# Reshaping an antibody against a Vagococcus helix-turn-helix protein

The surface covered by this antibody Fv is a helix, a short turn and a second helix, together with the C-terminal tail of the target, a helix-turn-helix domain-containing protein from Vagococcus. The first helix is rich in basic residues, the turn is partly hydrophobic, and the tail is acidic.

Target: MFELENDFSWKIRQKRAKQMLTKEEASSCIGISRRTYSLVETGQLNKVTRTVYEKLVNWLLDDKEAI

Starting Fv: VH: EVQLVESGGGLVKPGGSLKLSCAASGFTFSSYFMSWVRQTPEKRLEWVAMINPDGNYKYYPDSVKGRFTISRDNAKNTLYLQMSSLRSEDTAMYYCARFTRGIGFAYWGQGTLVTVSS VL: DIQMTQSPASQSASLGESVTITCLASQTIDYGLAWYQQKPGKSPQLLIYAADNLADGVPSRFSGSGSGTKFSFKISSLQAEDFVSYYCQQAEDSPRTFGGGTKLEIK

All structures and outcomes here are computed, so experiments might tell a different story. Numbering runs sequentially along each chain and follows no antibody scheme. Binder residues are marked heavy or light, and unmarked residues belong to the target. Each variant is built on, and compared with, the best design so far: the incumbent.

## 1. Light G32V

When light G32V is applied, binding to the target should strengthen. The starting design cannot be placed reliably on the target, whereas this variant settles with light Val32, in CDR-L1, against target Ala17 and Met20. Valine plausibly gives this hydrophobic patch a partner that glycine cannot supply. The swap is kept.

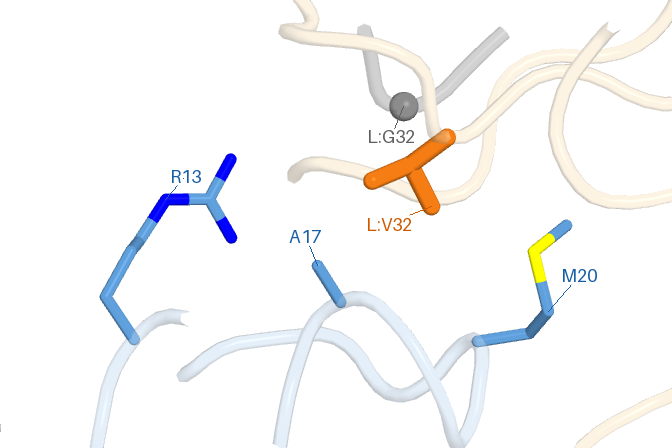
Light G32V near target Arg13, Ala17 and Met20, with the old side chain gray, the new one orange and target residues blue. Each close-up shows one of several predicted models, with close polar atoms joined by dashes; the description keeps to bonds found in a majority of the models.

## 2. Heavy G102Y

The predicted call on heavy G102Y is greatly enhanced binding. In CDR-H3, heavy Gly102 offers only a backbone hydrogen bond with Gln19. Tyrosine retains it and lays its ring against Lys18, Gln19 and Glu65, whose long side chains probably make a good packing surface. Elsewhere, light Glu92 gains a salt bridge with Lys23 but approaches the like-charged Glu41. This becomes the incumbent.

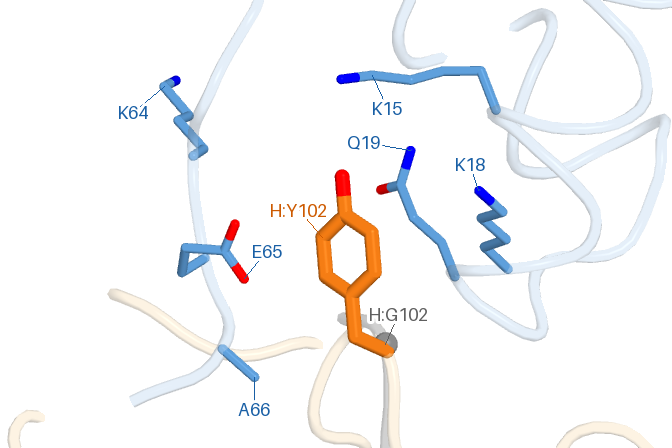
Heavy G102Y with target Lys18, Gln19 and Glu65.

## 3. Heavy Y102G + light Y31F + light V32A

With these swaps in place, the binder is expected to bind far worse. No dependable pose remains. The heavy Tyr102 ring is gone, light Tyr31 loses the hydroxyl available for bonding to Gln14, and light Val32 shrinks beside Ala17 and Met20. Undoing the previous gain probably contributes, but the effects cannot be separated. The incumbent stays.

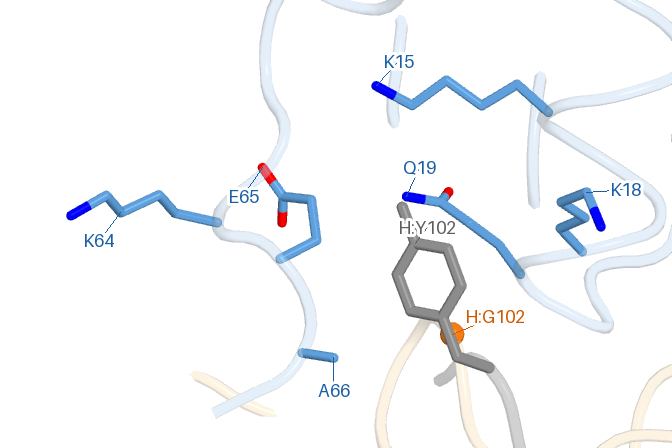
Heavy Y102G with target Lys18, Gln19 and Glu65.

## 4. Heavy I103L

Against the incumbent, heavy I103L is predicted to lose heavily on binding. This CDR-H3 isoleucine only grazes Gln19 and Met20, and leucine only grazes Glu65. Such faint contacts do not explain so large a loss. The swap is dropped.

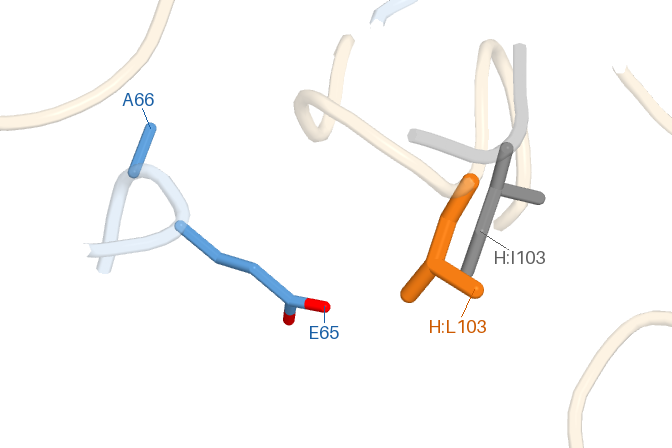
Heavy I103L with target Glu65 and Ala66.

## 5. Heavy F33W + light D30N + light E92D + light S94D

Modelling this combination suggests better binding. Heavy Trp33, in CDR-H1, covers Glu25 and Cys29 as phenylalanine does. Light Asn30 trades a salt bridge with Arg13 for a hydrogen bond to its backbone.

In CDR-L3, the shorter light Asp92 also gives up Arg13, but keeps its salt bridges with Arg16 and Lys23, adds a backbone bond with Lys23 and escapes Glu41. Light Asp94 hydrogen-bonds to Thr22, which serine merely brushes, although it sits near acidic Glu24 and Glu25. Heavy Ser31, heavy Tyr32 and heavy Thr100 also gain contacts with the tail. No single swap can claim the credit, and all carry forward.

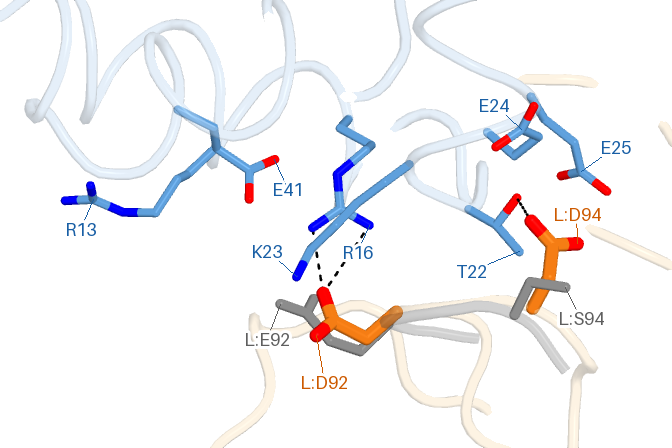
Light E92D + light S94D with target Arg16, Thr22, Lys23, Glu24, Glu25 and Glu41.

## 6. Heavy R101E

With heavy R101E, predicted affinity falls sharply. Heavy Arg101, in CDR-H3, links the first helix to the tail: it hydrogen-bonds to Gln19 and the backbones of Glu65, Ala66 and Ile67, and pairs with Asp62. With glutamate, no reliable pose emerges. Its side chain cannot donate hydrogen bonds and is probably repelled by the acidic tail. Arginine stays.

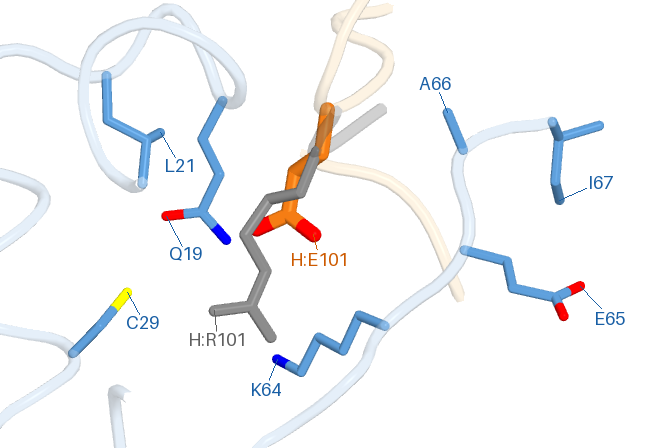
Heavy R101E with target Gln19, Glu65, Ala66 and Ile67.

## 7. Heavy Y102Q + light Y49M + light D94Q

When these swaps are applied, binding should weaken. Heavy Tyr102 spans helix and tail, bonding to Lys15 and the Asp62 backbone, while glutamine rests only on Lys64 and Glu65. In the framework, light Met49 still meets Met20. Light Gln94 avoids the neighbouring negative charges' repulsion but loses the Thr22 hydrogen bond. The lost contacts seem to outweigh that relief, and the incumbent holds.

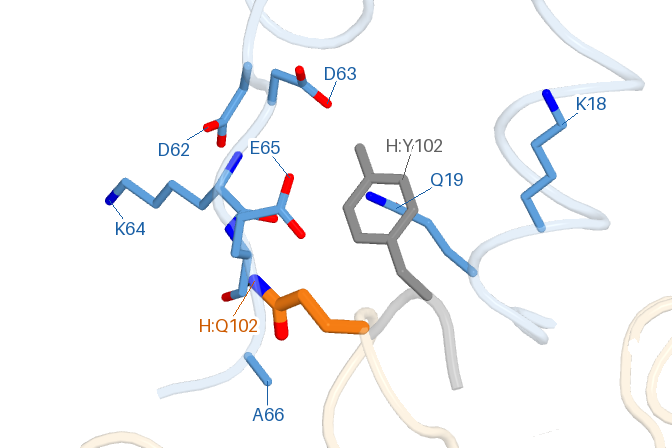
Heavy Y102Q with target Lys18, Gln19, Asp62, Lys64 and Glu65.

## 8. Heavy P53A + heavy Y57F + heavy F99Y

The predicted call here is essentially unchanged binding. In CDR-H2, heavy Ala53 loses proline's contact with Ile67, while heavy Phe57 keeps Glu24 and Ser28 and adds Glu25. In CDR-H3, heavy Tyr99 bonds to the Gln19 backbone but leaves Met20, and heavy Tyr102 loses its own backbone bond with Gln19. Gains and losses may cancel. None of these swaps is kept.

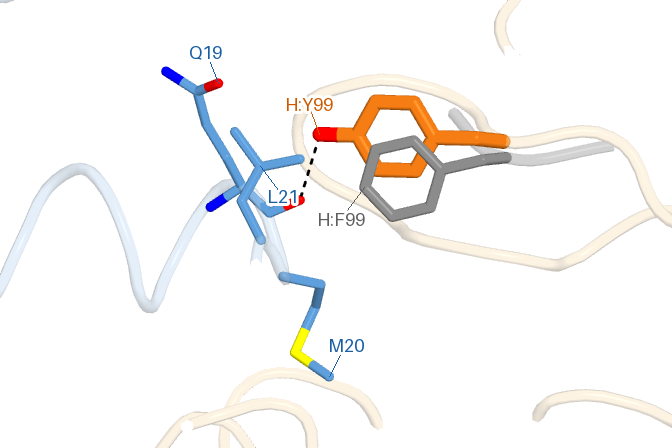
Heavy F99Y with target Gln19, Met20 and Leu21.

## 9. Heavy R101H

With heavy R101H in place, the binder is expected to hold the target far more weakly. Of arginine's network, histidine retains only the packing against Glu65, and heavy Ser31 and heavy Thr100 lose tail contacts too. Since histidine brings no negative charge, arginine's reach and hydrogen bonding probably matter beyond simply avoiding repulsion. The incumbent remains.

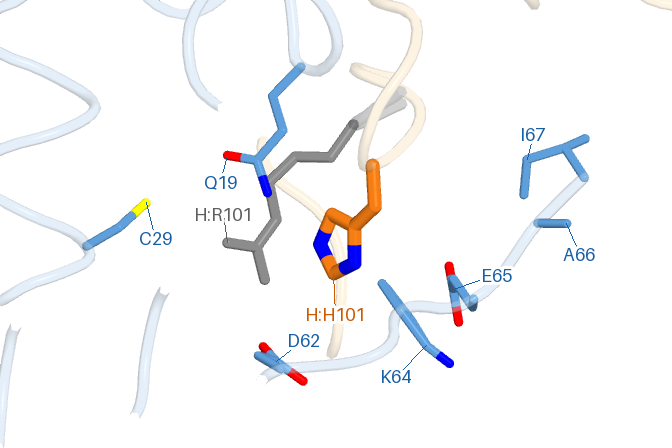
Heavy R101H with target Gln19, Asp62, Glu65 and Ile67.

## 10. Light Y49F + light D92S + light D94F

Against the incumbent, this variant loses badly on predicted binding, and its placement is uncertain. Light Ser92 lacks the charge that pairs with Arg16 and Lys23, and the light Phe94 side chain cannot hydrogen-bond to Thr22. These look costlier than trimming a hydroxyl from light Tyr49 beside Met20, though this variant cannot apportion the loss. All are discarded.

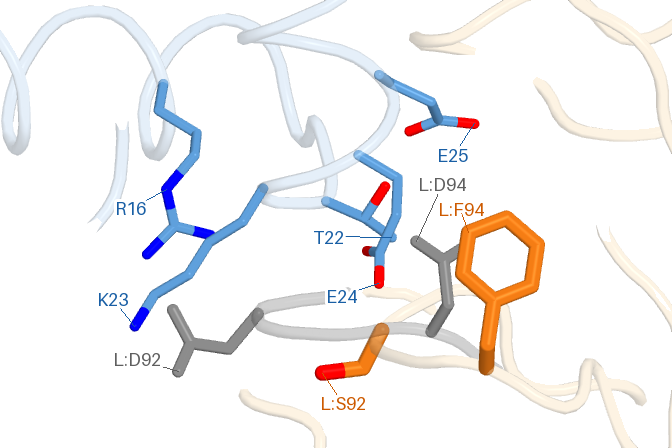
Light D92S + light D94F with target Arg16, Thr22 and Lys23.

## 11. Heavy K58I

Modelling heavy K58I suggests better binding. Neither lysine nor isoleucine makes lasting contact with the target from this CDR-H2 position. Farther away, the Gln19 hydrogen bond passes from heavy Arg101 to heavy Tyr102, and the arginine gains Cys29 while releasing Asp62 and Ala66. The benefit appears indirect, and the contacts do not establish its cause. The swap joins the incumbent.

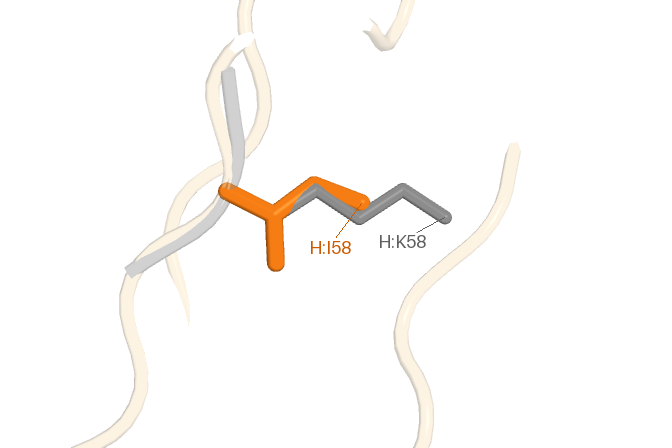
Heavy K58I, with no target residue close enough to draw.

## 12. Heavy R101W + light Y31I + light V32F

With these swaps, affinity is predicted to drop steeply. Heavy Trp101 lies against Gln19 and Glu65 without arginine's hydrogen bonds to the tail, and other heavy-chain contacts with Ala66 and Ile67 vanish. Light Ile31 loses Ala17, while the bulkier light Phe32 leaves Met20 for Arg13 and Arg16. A loosened tail is a plausible contributor. The incumbent stands.

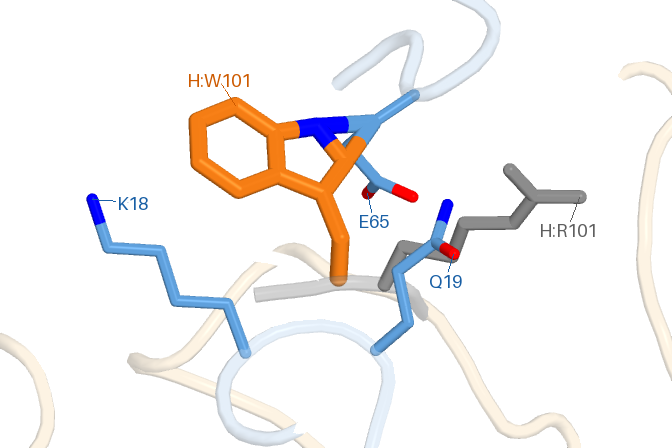
Heavy R101W with target Lys18, Gln19 and Glu65, the old binder laid onto the new pose.

## 13. Heavy N56S + heavy I103S + light Y31G

When this set is applied, binding should strengthen. Heavy position 56, in CDR-H2, has no persistent contact before or after. Heavy Ser103 skims Lys18 and Met20 much as isoleucine does, and light Gly31 retains only a trace of tyrosine's contact with Ala17.

The gains lie elsewhere: heavy Arg101 meets Gln19, heavy Tyr102 forms a backbone bond with Lys18, and light Ala91 reaches Met20. Smaller side chains may let their neighbours settle closer, but which swap matters is unknown. All carry forward.

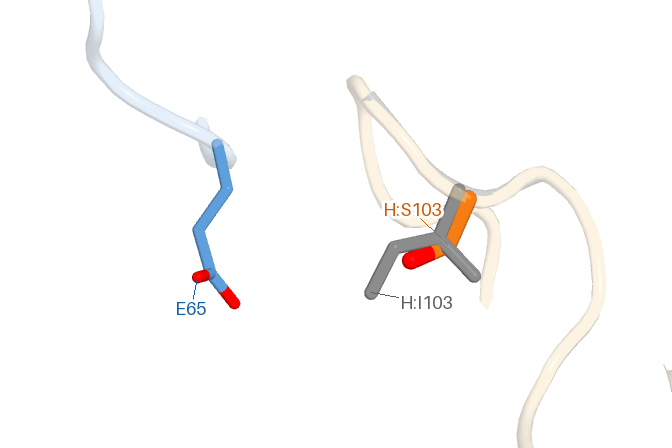
Heavy I103S with target Glu65.

## 14. Light Y49F

The predicted call on light Y49F is little or no change in binding. Either ring rests on Met20, so the hydroxyl seems dispensable, although light Ala91 loses its Met20 contact. This points to the CDR-L3 swaps as the likelier trouble in variant 10. Tyrosine is retained.

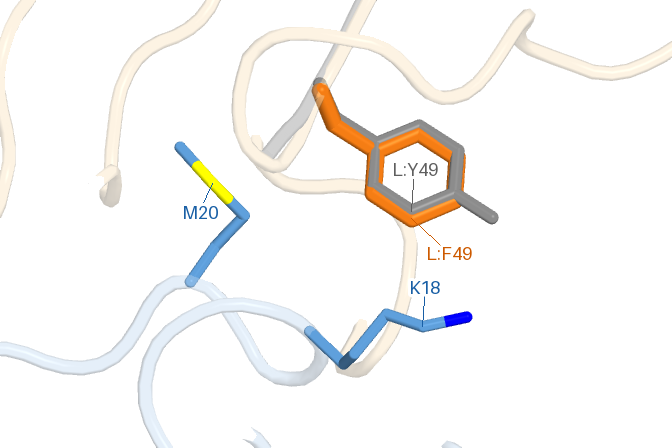
Light Y49F with target Lys18 and Met20.

## 15. Heavy S31G + light D92E + light R96Y

With these swaps in place, modelled binding is far worse, and no trustworthy pose is found. In the incumbent, light Arg96 of CDR-L3 bonds to the Met20 backbone and pairs with Glu25, a salt bridge tyrosine cannot make. Light Glu92 lengthens the acid facing Arg16 and Lys23, and heavy Gly31 removes a side chain touching Ile67. Any of these could contribute, and none is kept.

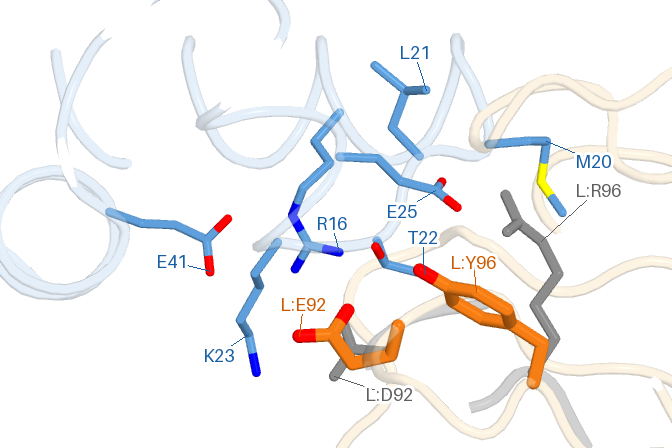
Light R96Y + light D92E with target Arg16, Met20, Lys23 and Glu25, the variant laid onto the earlier design's pose.

## 16. Heavy S31L + heavy P53T + light N30R

Against the incumbent, this combination is expected to lose on binding by a wide margin. Light Arg30 gives up asparagine's bond to the Arg13 backbone and sets a positive charge beside that residue, so repulsion is a reasonable suspect. However, Ile67 also loses its packing with heavy position 31, its faint contact with heavy position 53 and its hydrogen bond from heavy Arg101, despite new packing elsewhere. The incumbent stays.

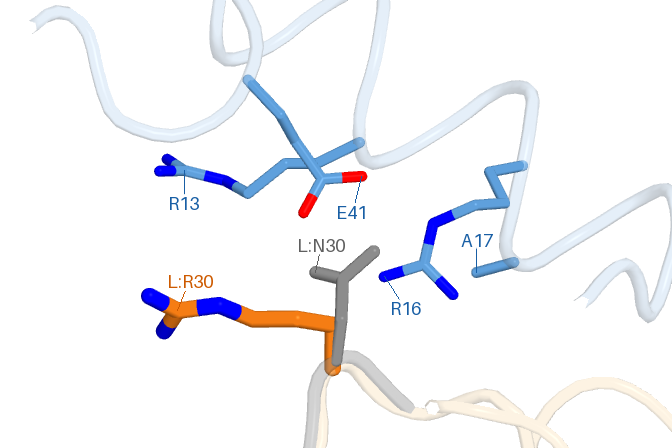
Light N30R with target Arg13, Arg16, Ala17 and Glu41.

## 17. Heavy Y102Q + light V32W + light Y49D

Modelling these swaps suggests much poorer binding, with no settled pose. Heavy Gln102 removes the ring between helix and tail, light Trp32 may crowd Ala17 and Met20, and light Asp49 offers a charge where Met20 has an aromatic partner. Their separate costs are unknown, and the variant is set aside.

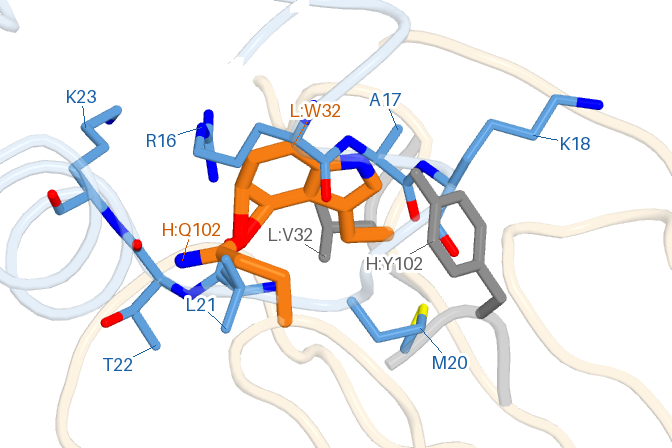
Heavy Y102Q + light V32W with target Ala17, Lys18 and Met20, the variant laid onto the earlier design's pose.

## The resulting design

The overall best is variant 13, which has a confidently modelled interface and is predicted to bind far better than the start. It carries heavy F33W + N56S + K58I + G102Y + I103S and light D30N + Y31G + G32V + E92D + S94D.

Final Fv: VH: EVQLVESGGGLVKPGGSLKLSCAASGFTFSSYWMSWVRQTPEKRLEWVAMINPDGSYIYYPDSVKGRFTISRDNAKNTLYLQMSSLRSEDTAMYYCARFTRYSGFAYWGQGTLVTVSS VL: DIQMTQSPASQSASLGESVTITCLASQTINGVLAWYQQKPGKSPQLLIYAADNLADGVPSRFSGSGSGTKFSFKISSLQAEDFVSYYCQQADDDPRTFGGGTKLEIK

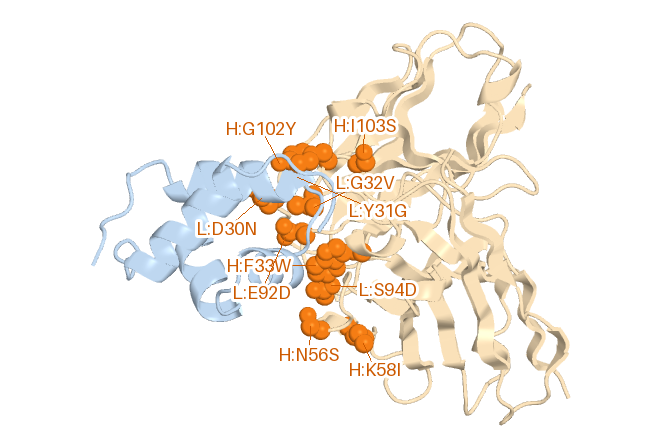
The whole final complex, with the target pale blue, the binder pale orange and side chains that differ from the start as orange spheres.

## What this target wants

The predictions favor a CDR-H3 that joins the target's first helix to its tail. Arginine at heavy 101 and tyrosine at heavy 102 do this, and single swaps support both.

Around Ala17 and Met20, they favor hydrophobic cover: a compact valine at light 32 and a ring at light 49, either tyrosine or phenylalanine.

The charged flanks appear to suit polar partners, though the evidence comes from combined swaps. Light Asp92 faces Arg16 and Lys23, light Arg96 faces Glu25, light Asp94 bonds to Thr22, and neutral light Asn30 meets Arg13.

Positions with little contact also count. The predictions favor isoleucine at heavy 58 and accept serine at heavy 103, but strongly disfavor leucine there. They also argue against replacing heavy Arg101 or heavy Tyr102 and, less directly, against large rings at light 32, a positive charge beside Arg13, or removing the charges of light Asp92 and light Arg96.